# Reading an antibody interface with ribosomal protein uL23

The target is large ribosomal subunit protein uL23 from Rhizobium etli: MTDLRHYDVIVSPAITEKSTLVSENNQVVFNVAKQATKPEIKAAVEALFGVKVTAVNTLLRKGKTKRFRGFVGKQKDVKKAVVTLAEGQTIDVSTGL

The starting antibody Fv, numbered sequentially along each chain, is: VH: EVHLLESGGNLVQPGGSLRLSCAASGFTFSGSMLSWVRQAPGKGLEWVSGVRLGLGVTDYADAVKGRFTITRDNSKNTLYLQMNSLRAEDTAIYYCAKRNTKPGSYNFDSWGQGTLVTVSS VL: DIQMTQSPSSLSASVGDRVTITCQASQDIDKRLAWYQQKPGKAPELRIYDATTLQTGVPSRFSGSGSGTDFTFTISSLQPEDIATYYCQQYRYLPLTFGPGTKVDIK

A model of the two together, with the target as the first chain:
Amino acid sequence: MTDLRHYDVIVSPAITEKSTLVSENNQVVFNVAKQATKPEIKAAVEALFGVKVTAVNTLLRKGKTKRFRGFVGKQKDVKKAVVTLAEGQTIDVSTGL
Amino acid sequence: EVHLLESGGNLVQPGGSLRLSCAASGFTFSGSMLSWVRQAPGKGLEWVSGVRLGLGVTDYADAVKGRFTITRDNSKNTLYLQMNSLRAEDTAIYYCAKRNTKPGSYNFDSWGQGTLVTVSS
Amino acid sequence: DIQMTQSPSSLSASVGDRVTITCQASQDIDKRLAWYQQKPGKAPELRIYDATTLQTGVPSRFSGSGSGTDFTFTISSLQPEDIATYYCQQYRYLPLTFGPGTKVDIK
Repeated sequence: MTDLRHYDVIVSPAITEKSTLVSENNQVVFNVAKQATKPEIKAAVEALFGVKVTAVNTLLRKGKTKRFRGFVGKQKDVKKAVVTLAEGQTIDVSTGL
Repeated sequence: EVHLLESGGNLVQPGGSLRLSCAASGFTFSGSMLSWVRQAPGKGLEWVSGVRLGLGVTDYADAVKGRFTITRDNSKNTLYLQMNSLRAEDTAIYYCAKRNTKPGSYNFDSWGQGTLVTVSS
Repeated sequence: DIQMTQSPSSLSASVGDRVTITCQASQDIDKRLAWYQQKPGKAPELRIYDATTLQTGVPSRFSGSGSGTDFTFTISSLQPEDIATYYCQQYRYLPLTFGPGTKVDIK
């Protein structure tokens, strides 16, 4: 029985040039909810993908201020997680494309 | 406007196979969560399978695990349900349903018209 | 799996009557509950989500309440077009599960 809160923690795969290099180190990169903690991300990835996670590293990119029709607004902050999998385990995020 | 159109329902014998299709439009297909929900004649609703397309995460009800496989073709905005080893109790109208986009709301805000699968000798 | 029950299994009421349907979950599902209306020969349609929120376009005579394990769906003044079967559905846990339905008819 899976708690669907895990689906809110992991937003999407993060596919970049650096994602290729990280894949070679048995790591996968995700965009995650801004407020997600490393333990929550680990639990979510393990629950969603049925894998064992050995490490989580997070990056938060602060949103930039934007001007729109005389109003000052802010772009959304973006949080990414680099998730390290146990030896012999993989996640194929290409199937979600 | 969101549209979901199921097809592929048919009469099949027990042990047979069938592939259902759900053609989708009016929303971003590749980032959505879709499900198959079935309803046996005169009975209630039963969730069968779902997929979070952006992550490739698939889930199945116990009654269909190992027999049914959910797949998709993003270029055609189409969801599929491959049904193998069919049984009489799989007889139902099969609906394709789209998840509400509000975070945490894993309810279905759009449904197709359904396609009838009959499993009988 | 989360078991969902509904009461009553069926009811008949007159136009203008207040109709109340209840739904119970076997475990705490917070407010992760939806109500669907299914008219004969048609697909289900979402009426209430997150236990209390009306879906866009749904008449204000429909309402929902509850949290945890006990939920109520109310039609304040029954109309002829409300003849349908109503289902609750929990979405806190997989597998997603529905109540058995409540059939609403006009006397």

Every structure and outcome here is computed, with effects judged by comparing predicted interfaces and nothing measured.

## Around the heavy-chain loops

What happens with H:G56V + L:Y91N, where H: and L: mark the binder's heavy and light chains? The glycine grazes T95 and G96, and the tyrosine grazes L4 (target residues carry no prefix). Predicted affinity is about the same, so the starting design remains the baseline, the best so far on which each variant is built. Valine still brushes T95 and asparagine L4, suggesting that neither original residue carries much load.

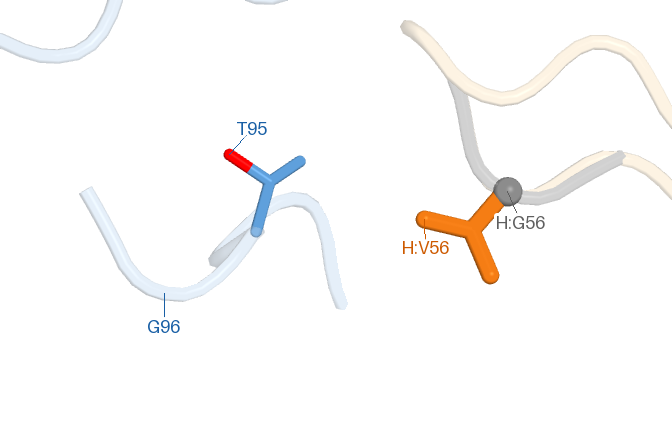
H:G56V beside T95 and G96, with the old residue gray, the new one orange and the target blue. In every panel, a dashed line is a polar contact in that particular model; only those that persist from model to model count as bonds in the text.

Can H:Y106R replace a CDR-H3 tyrosine that rests against L4 and Y7 and hydrogen-bonds to D8? The variant is predicted to bind far worse. No reliable pose emerges. Arginine might pair with D8, but probably suits the hydrophobic surface beside it poorly.

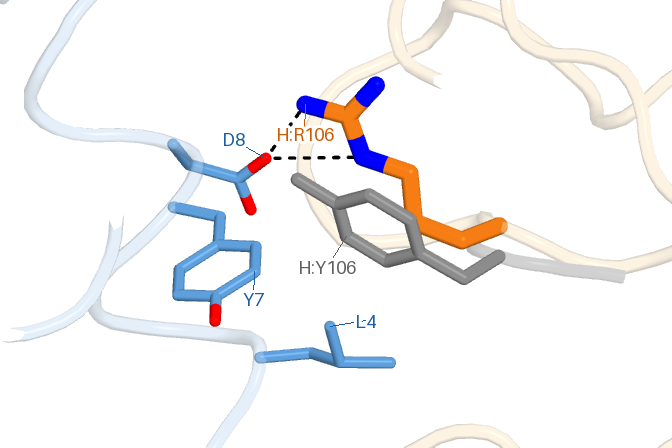
H:Y106R with target residues L4, Y7 and D8.

What about H:L55Q, at a CDR-H2 leucine nestled among I10, S12, F30 and F49? Predicted affinity is much lower. The binder cannot be placed confidently, plausibly because a polar amide is costly to bury in this largely oily patch.

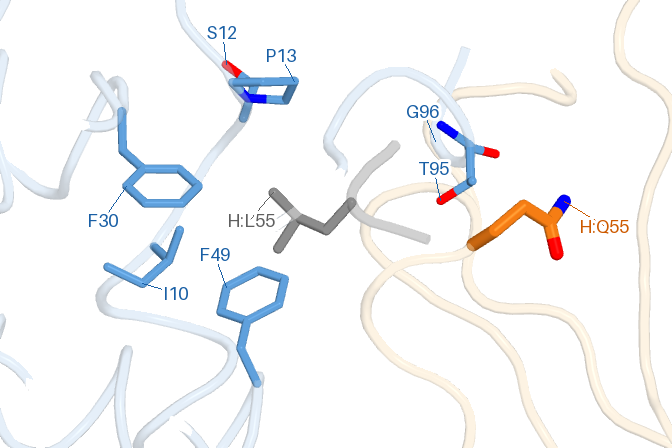
H:L55Q laid onto the baseline's pose, near I10, S12, F30 and F49.

How does that patch take a ring, in H:L53P + H:L55F, which also replaces a leucine skimming G96 and L97? The modelled interaction gets weaker. Phenylalanine additionally reaches P13 and V93, but proline makes no lasting contact, H:V57 leaves L48, and H:R52 loses its bonds to the I10 and V11 backbone. Either swap could be distorting the loop.

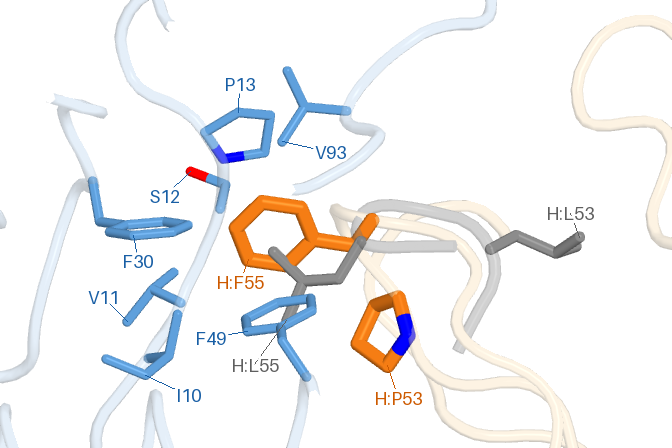
H:L53P + H:L55F near I10, P13, F30, F49 and V93.

What does H:Y106L do to the tyrosine's hold on L4, Y7 and D8? It is predicted to diminish binding. Leucine keeps the packing but cannot hydrogen-bond to D8, and a new salt bridge from H:R99 to D8 apparently fails to compensate.

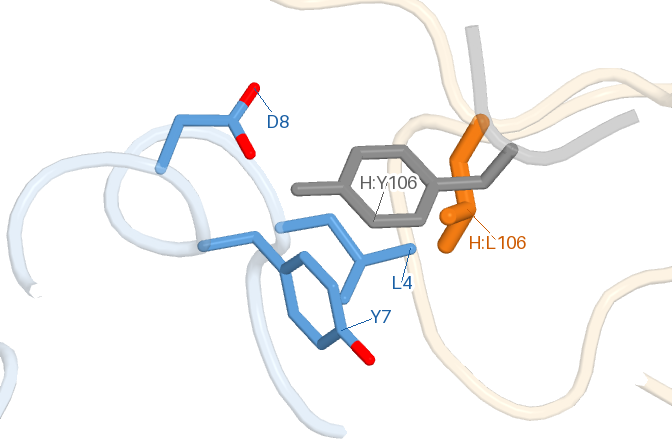
H:Y106L beside L4, Y7 and D8.

Does H:T101L matter, at a CDR-H3 position with no stable target contact? Predicted binding is essentially unchanged. Although L:R32 picks up R5 and D8, the leucine stays disengaged, which may be why it is tolerated.

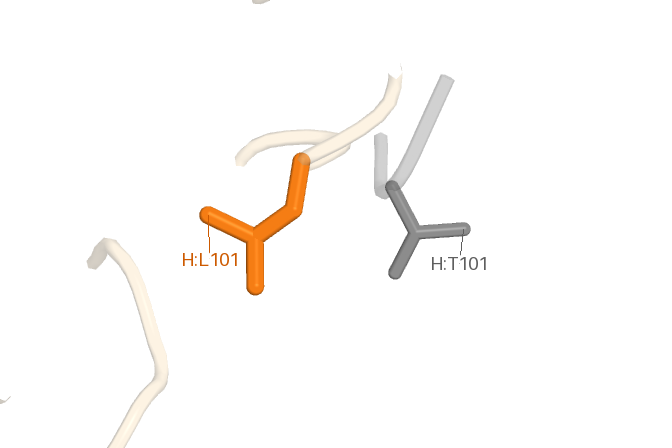
H:T101L, with no target residue near enough to draw.

## Along the target's N-terminal stretch

What follows from H:L53S + L:L94V? The first leucine only skims G96 and L97; the second, in CDR-L3, lies against T2, L4 and Y7 and bonds backbone to backbone with T2. The modelled interaction gets much weaker. There is no dependable pose to inspect; the shorter valine may fit less snugly, but this pair alone cannot assign blame.

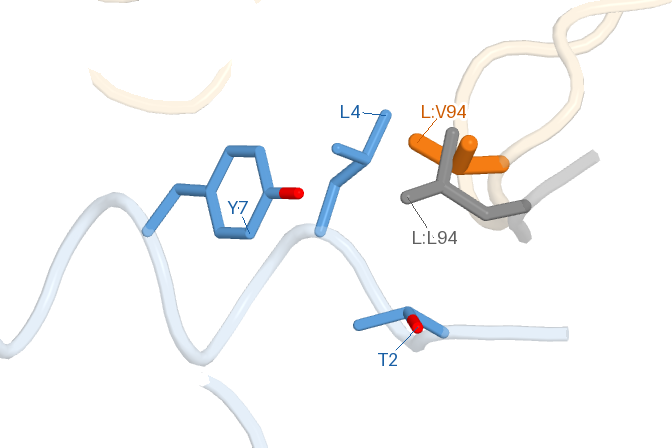
L:L94V with T2, L4 and Y7.

How does H:R52K + L:Q55H fare? The arginine leans on Y7 and hydrogen-bonds to the backbone of Y7, I10 and V11, while the glutamine has no consistent contact. This variant is predicted to bind worse. Histidine stays clear of the target, and lysine keeps only the Y7 packing. In this setting, the unreplaced backbone bonds are a likely cost.

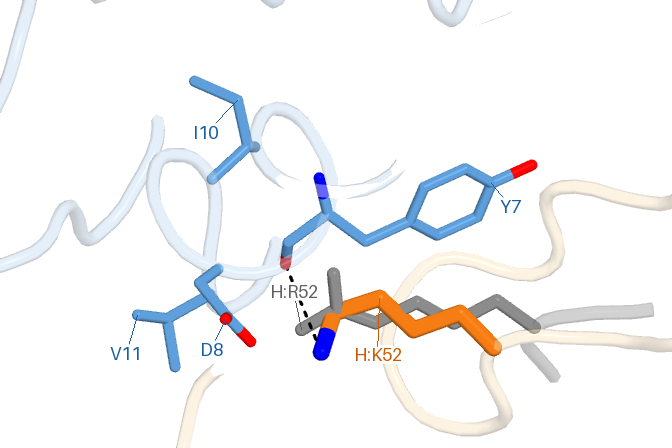
H:R52K near Y7, D8, I10 and V11.

And H:D59M + L:R92F? The aspartate hydrogen-bonds to Y7; the arginine shares a backbone bond with L4 and sits near the like-charged R5. Predicted affinity is lower. Phenylalanine preserves the backbone bond and removes the repulsion, while methionine merely presses against Y7. Losing the polar bond may outweigh that relief, though neither swap is tested alone.

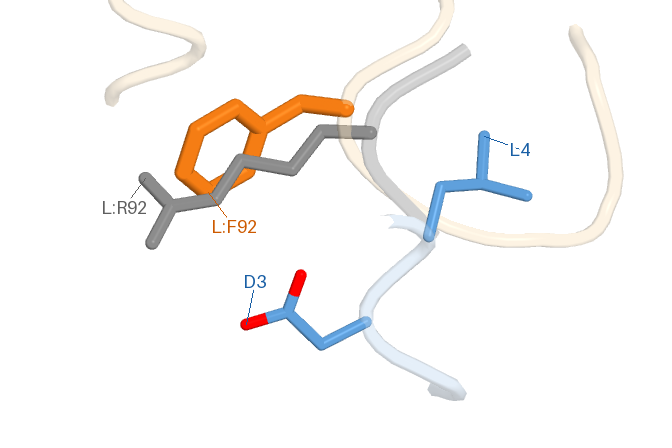
L:R92F beside D3 and L4.

What would you expect from L:Y91R, where tyrosine only brushes L4? It is predicted to diminish binding sharply, and no trustworthy pose remains. Since asparagine is tolerated here, the trouble is probably arginine's charge or length more than the missing ring.

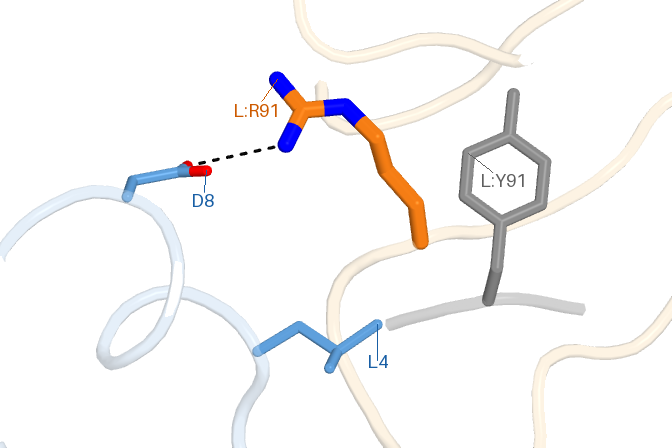
L:Y91R with L4 and D8.

Where does H:R52V + H:G104H lead, replacing the arginine that bonds to Y7, I10 and V11 and a glycine whose backbone bonds to D8? The modelled interaction gets weaker. Histidine both touches and hydrogen-bonds to D8, but valine retains only the Y7 packing. Its lack of a side-chain donor may explain the decline, though the histidine could contribute.

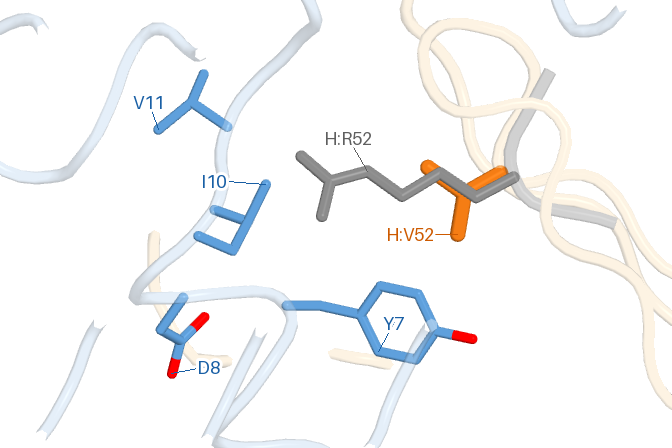
H:R52V near Y7, D8, I10 and V11.

## The tips of CDR-H2 and CDR-H3

What does a methyl group do in H:G54A, where glycine lightly meets P13? Predicted affinity holds about level. Alanine just reaches V11 and P13, seemingly too lightly to matter, and a new salt bridge between L:D30 and R5 brings no evident benefit.

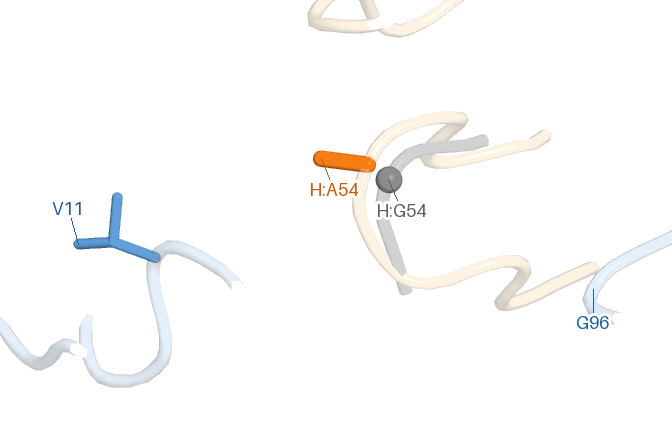
H:G54A beside V11 and G96.

How about H:P103N, replacing a rigid proline in faint contact with D8? The variant is predicted to bind about as well as the baseline. Asparagine finds no regular partner, H:G104 loses its D8 bond, and H:V57 leaves L48. The contacts do not explain why these losses cost so little.

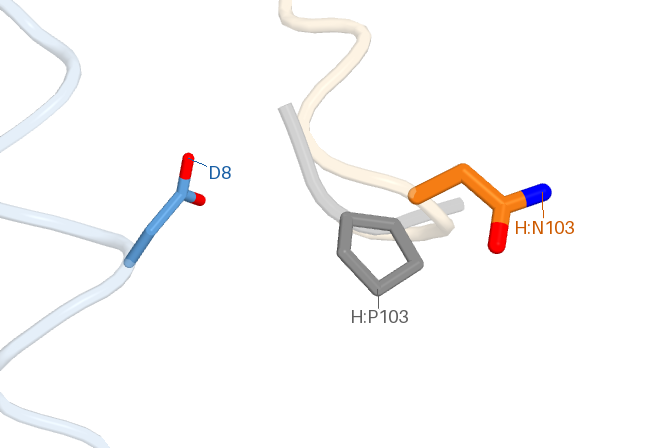
H:P103N with target residue D8.

What does H:L53S do by itself, at the leucine skimming G96 and L97? Predicted affinity is lower. Serine makes no persistent contact; H:L55 gains P13, but H:V57 loses L48 and H:R72 its bond to the T95 backbone. The leucine may therefore help position the loop. The steeper drop with H:L53S + L:L94V suggests that the valine does additional harm.

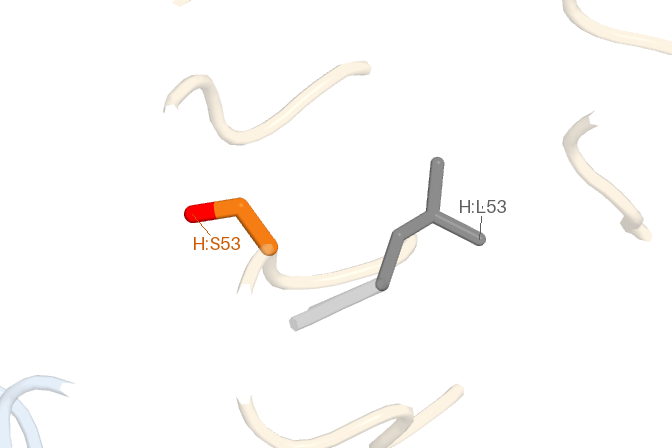
H:L53S, with no target residue within drawing range.

And H:G54S, putting a hydroxyl where glycine grazes P13? This swap is predicted to boost binding, and the variant becomes the baseline. Serine only brushes V11 and P13, while L:R32 gains a salt bridge to D8 and H:R72 loses its T95 bond. A small polar group may suit the nearby target backbone, but these contacts do not settle the reason.

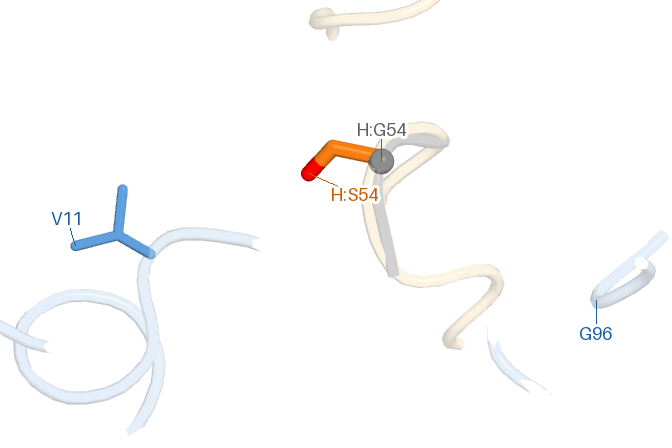
H:G54S beside V11 and G96.

## The surface from L4 to S12

With H:S54 in place, what comes of H:R52K + H:Y106H? The arginine bonds to the backbone of Y7, I10 and V11; the tyrosine now lies against L4, Y7 and D8, bonding to D8's side chain and backbone. The modelled interaction gets stronger, and both swaps join the baseline.

Histidine keeps the L4 packing and a D8 bond, and adds a bond to the L4 backbone. Lysine bonds to the Y7 backbone and rests against Y7 and V11, while H:S54 meets S12 and H:V57 meets Y7. Salt bridges from L:R32 to D8 and L:R92 to D3 disappear, as does the repulsion near R5. Given lysine's earlier showing, its effect may depend on its neighbours, or histidine may outweigh its cost.

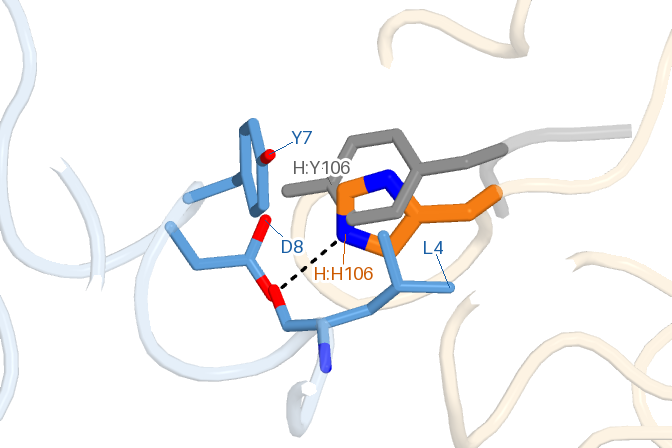
H:Y106H with L4, Y7 and D8.

What do two rings bring in H:S54H + L:R92Y? The serine now hydrogen-bonds to the V11 backbone and touches S12, and the arginine has its backbone bond with L4. Predicted affinity is far lower. Tyrosine keeps that bond and adds contact with R5; histidine keeps S12 but loses the V11 bond. It may be too bulky here, though both pairs that replace L:R92 also fare poorly.

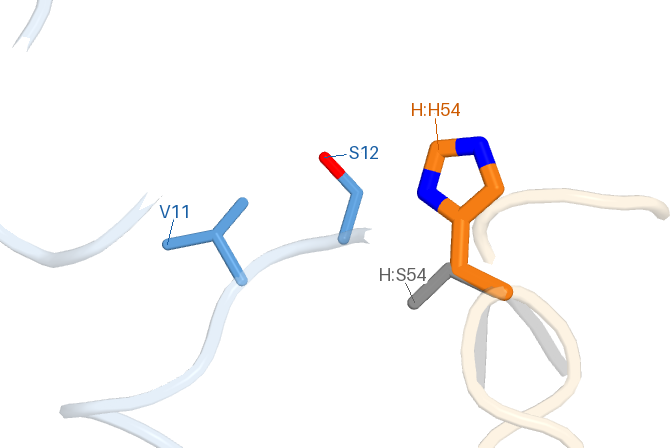
H:S54H beside V11 and S12.

What of H:V51A + H:K52W, where valine grazes L97 and lysine contacts Y7 and V11, bonding to the Y7 backbone? The variant is predicted to bind much worse. Alanine still grazes L97. Tryptophan lies against Y7 and I10 without the backbone bond, and H:S54 loses V11 and S12, so the large ring may be displacing the loop.

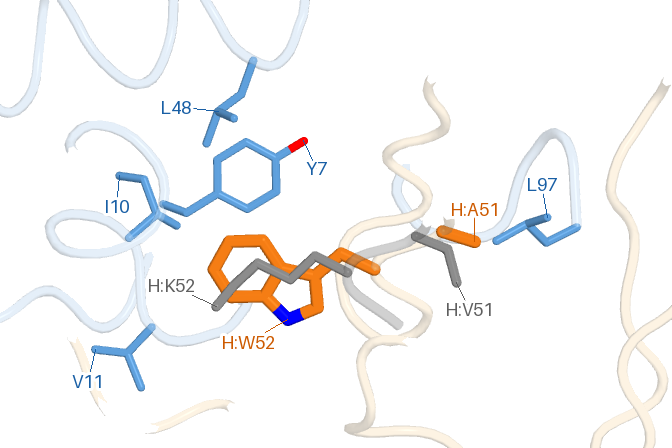
H:V51A + H:K52W near Y7, I10, V11, L48 and L97.

## The whole interface

The best design carries H:R52K + H:G54S + H:Y106H and, with a confidently modelled interface, is predicted to bind far better than the start: VH: EVHLLESGGNLVQPGGSLRLSCAASGFTFSGSMLSWVRQAPGKGLEWVSGVKLSLGVTDYADAVKGRFTITRDNSKNTLYLQMNSLRAEDTAIYYCAKRNTKPGSHNFDSWGQGTLVTVSS VL: DIQMTQSPSSLSASVGDRVTITCQASQDIDKRLAWYQQKPGKAPELRIYDATTLQTGVPSRFSGSGSGTDFTFTISSLQPEDIATYYCQQYRYLPLTFGPGTKVDIK

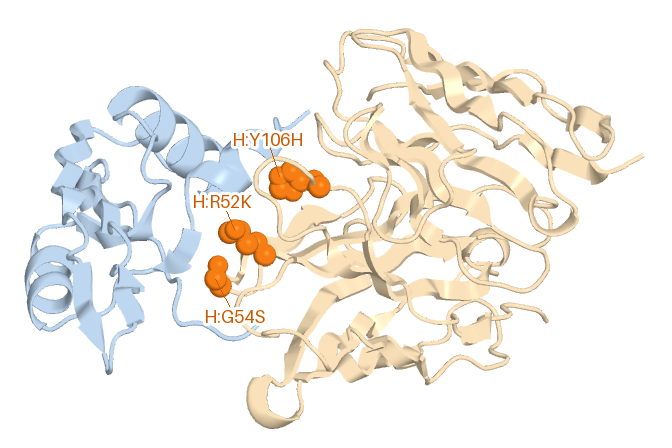
The final complex, with the target pale blue, the binder pale orange and changed side chains as orange spheres.

So what does this target want? The predictions favor hydrophobic packing flanked by well-placed hydrogen bonds. H:L55 covers the patch around I10, F30 and F49, and H:V57 spans Y7, L48 and F49. H:M33 and H:D59 also engage Y7, while CDR-L3 holds the N-terminus through the backbone bonds of L:R92 and L:L94 and the packing of L:Y93 and L:L94.

They also favor a small hydroxyl at H:54, a slender donor at H:52 to reach the target backbone, and a hydrogen-bonding ring at H:106 to bridge L4 and D8. Lysine and histidine at those last two positions are supported only together, alongside H:S54.

The swaps to avoid on this evidence are glutamine at H:55, serine at H:53, leucine at H:106, and arginine at H:106 or L:91. Paired swaps argue less firmly against bulky rings at H:52 or H:54, valine at H:52 or L:94, and replacing H:D59 or L:R92. Extra salt bridges are no dependable route to higher predicted affinity.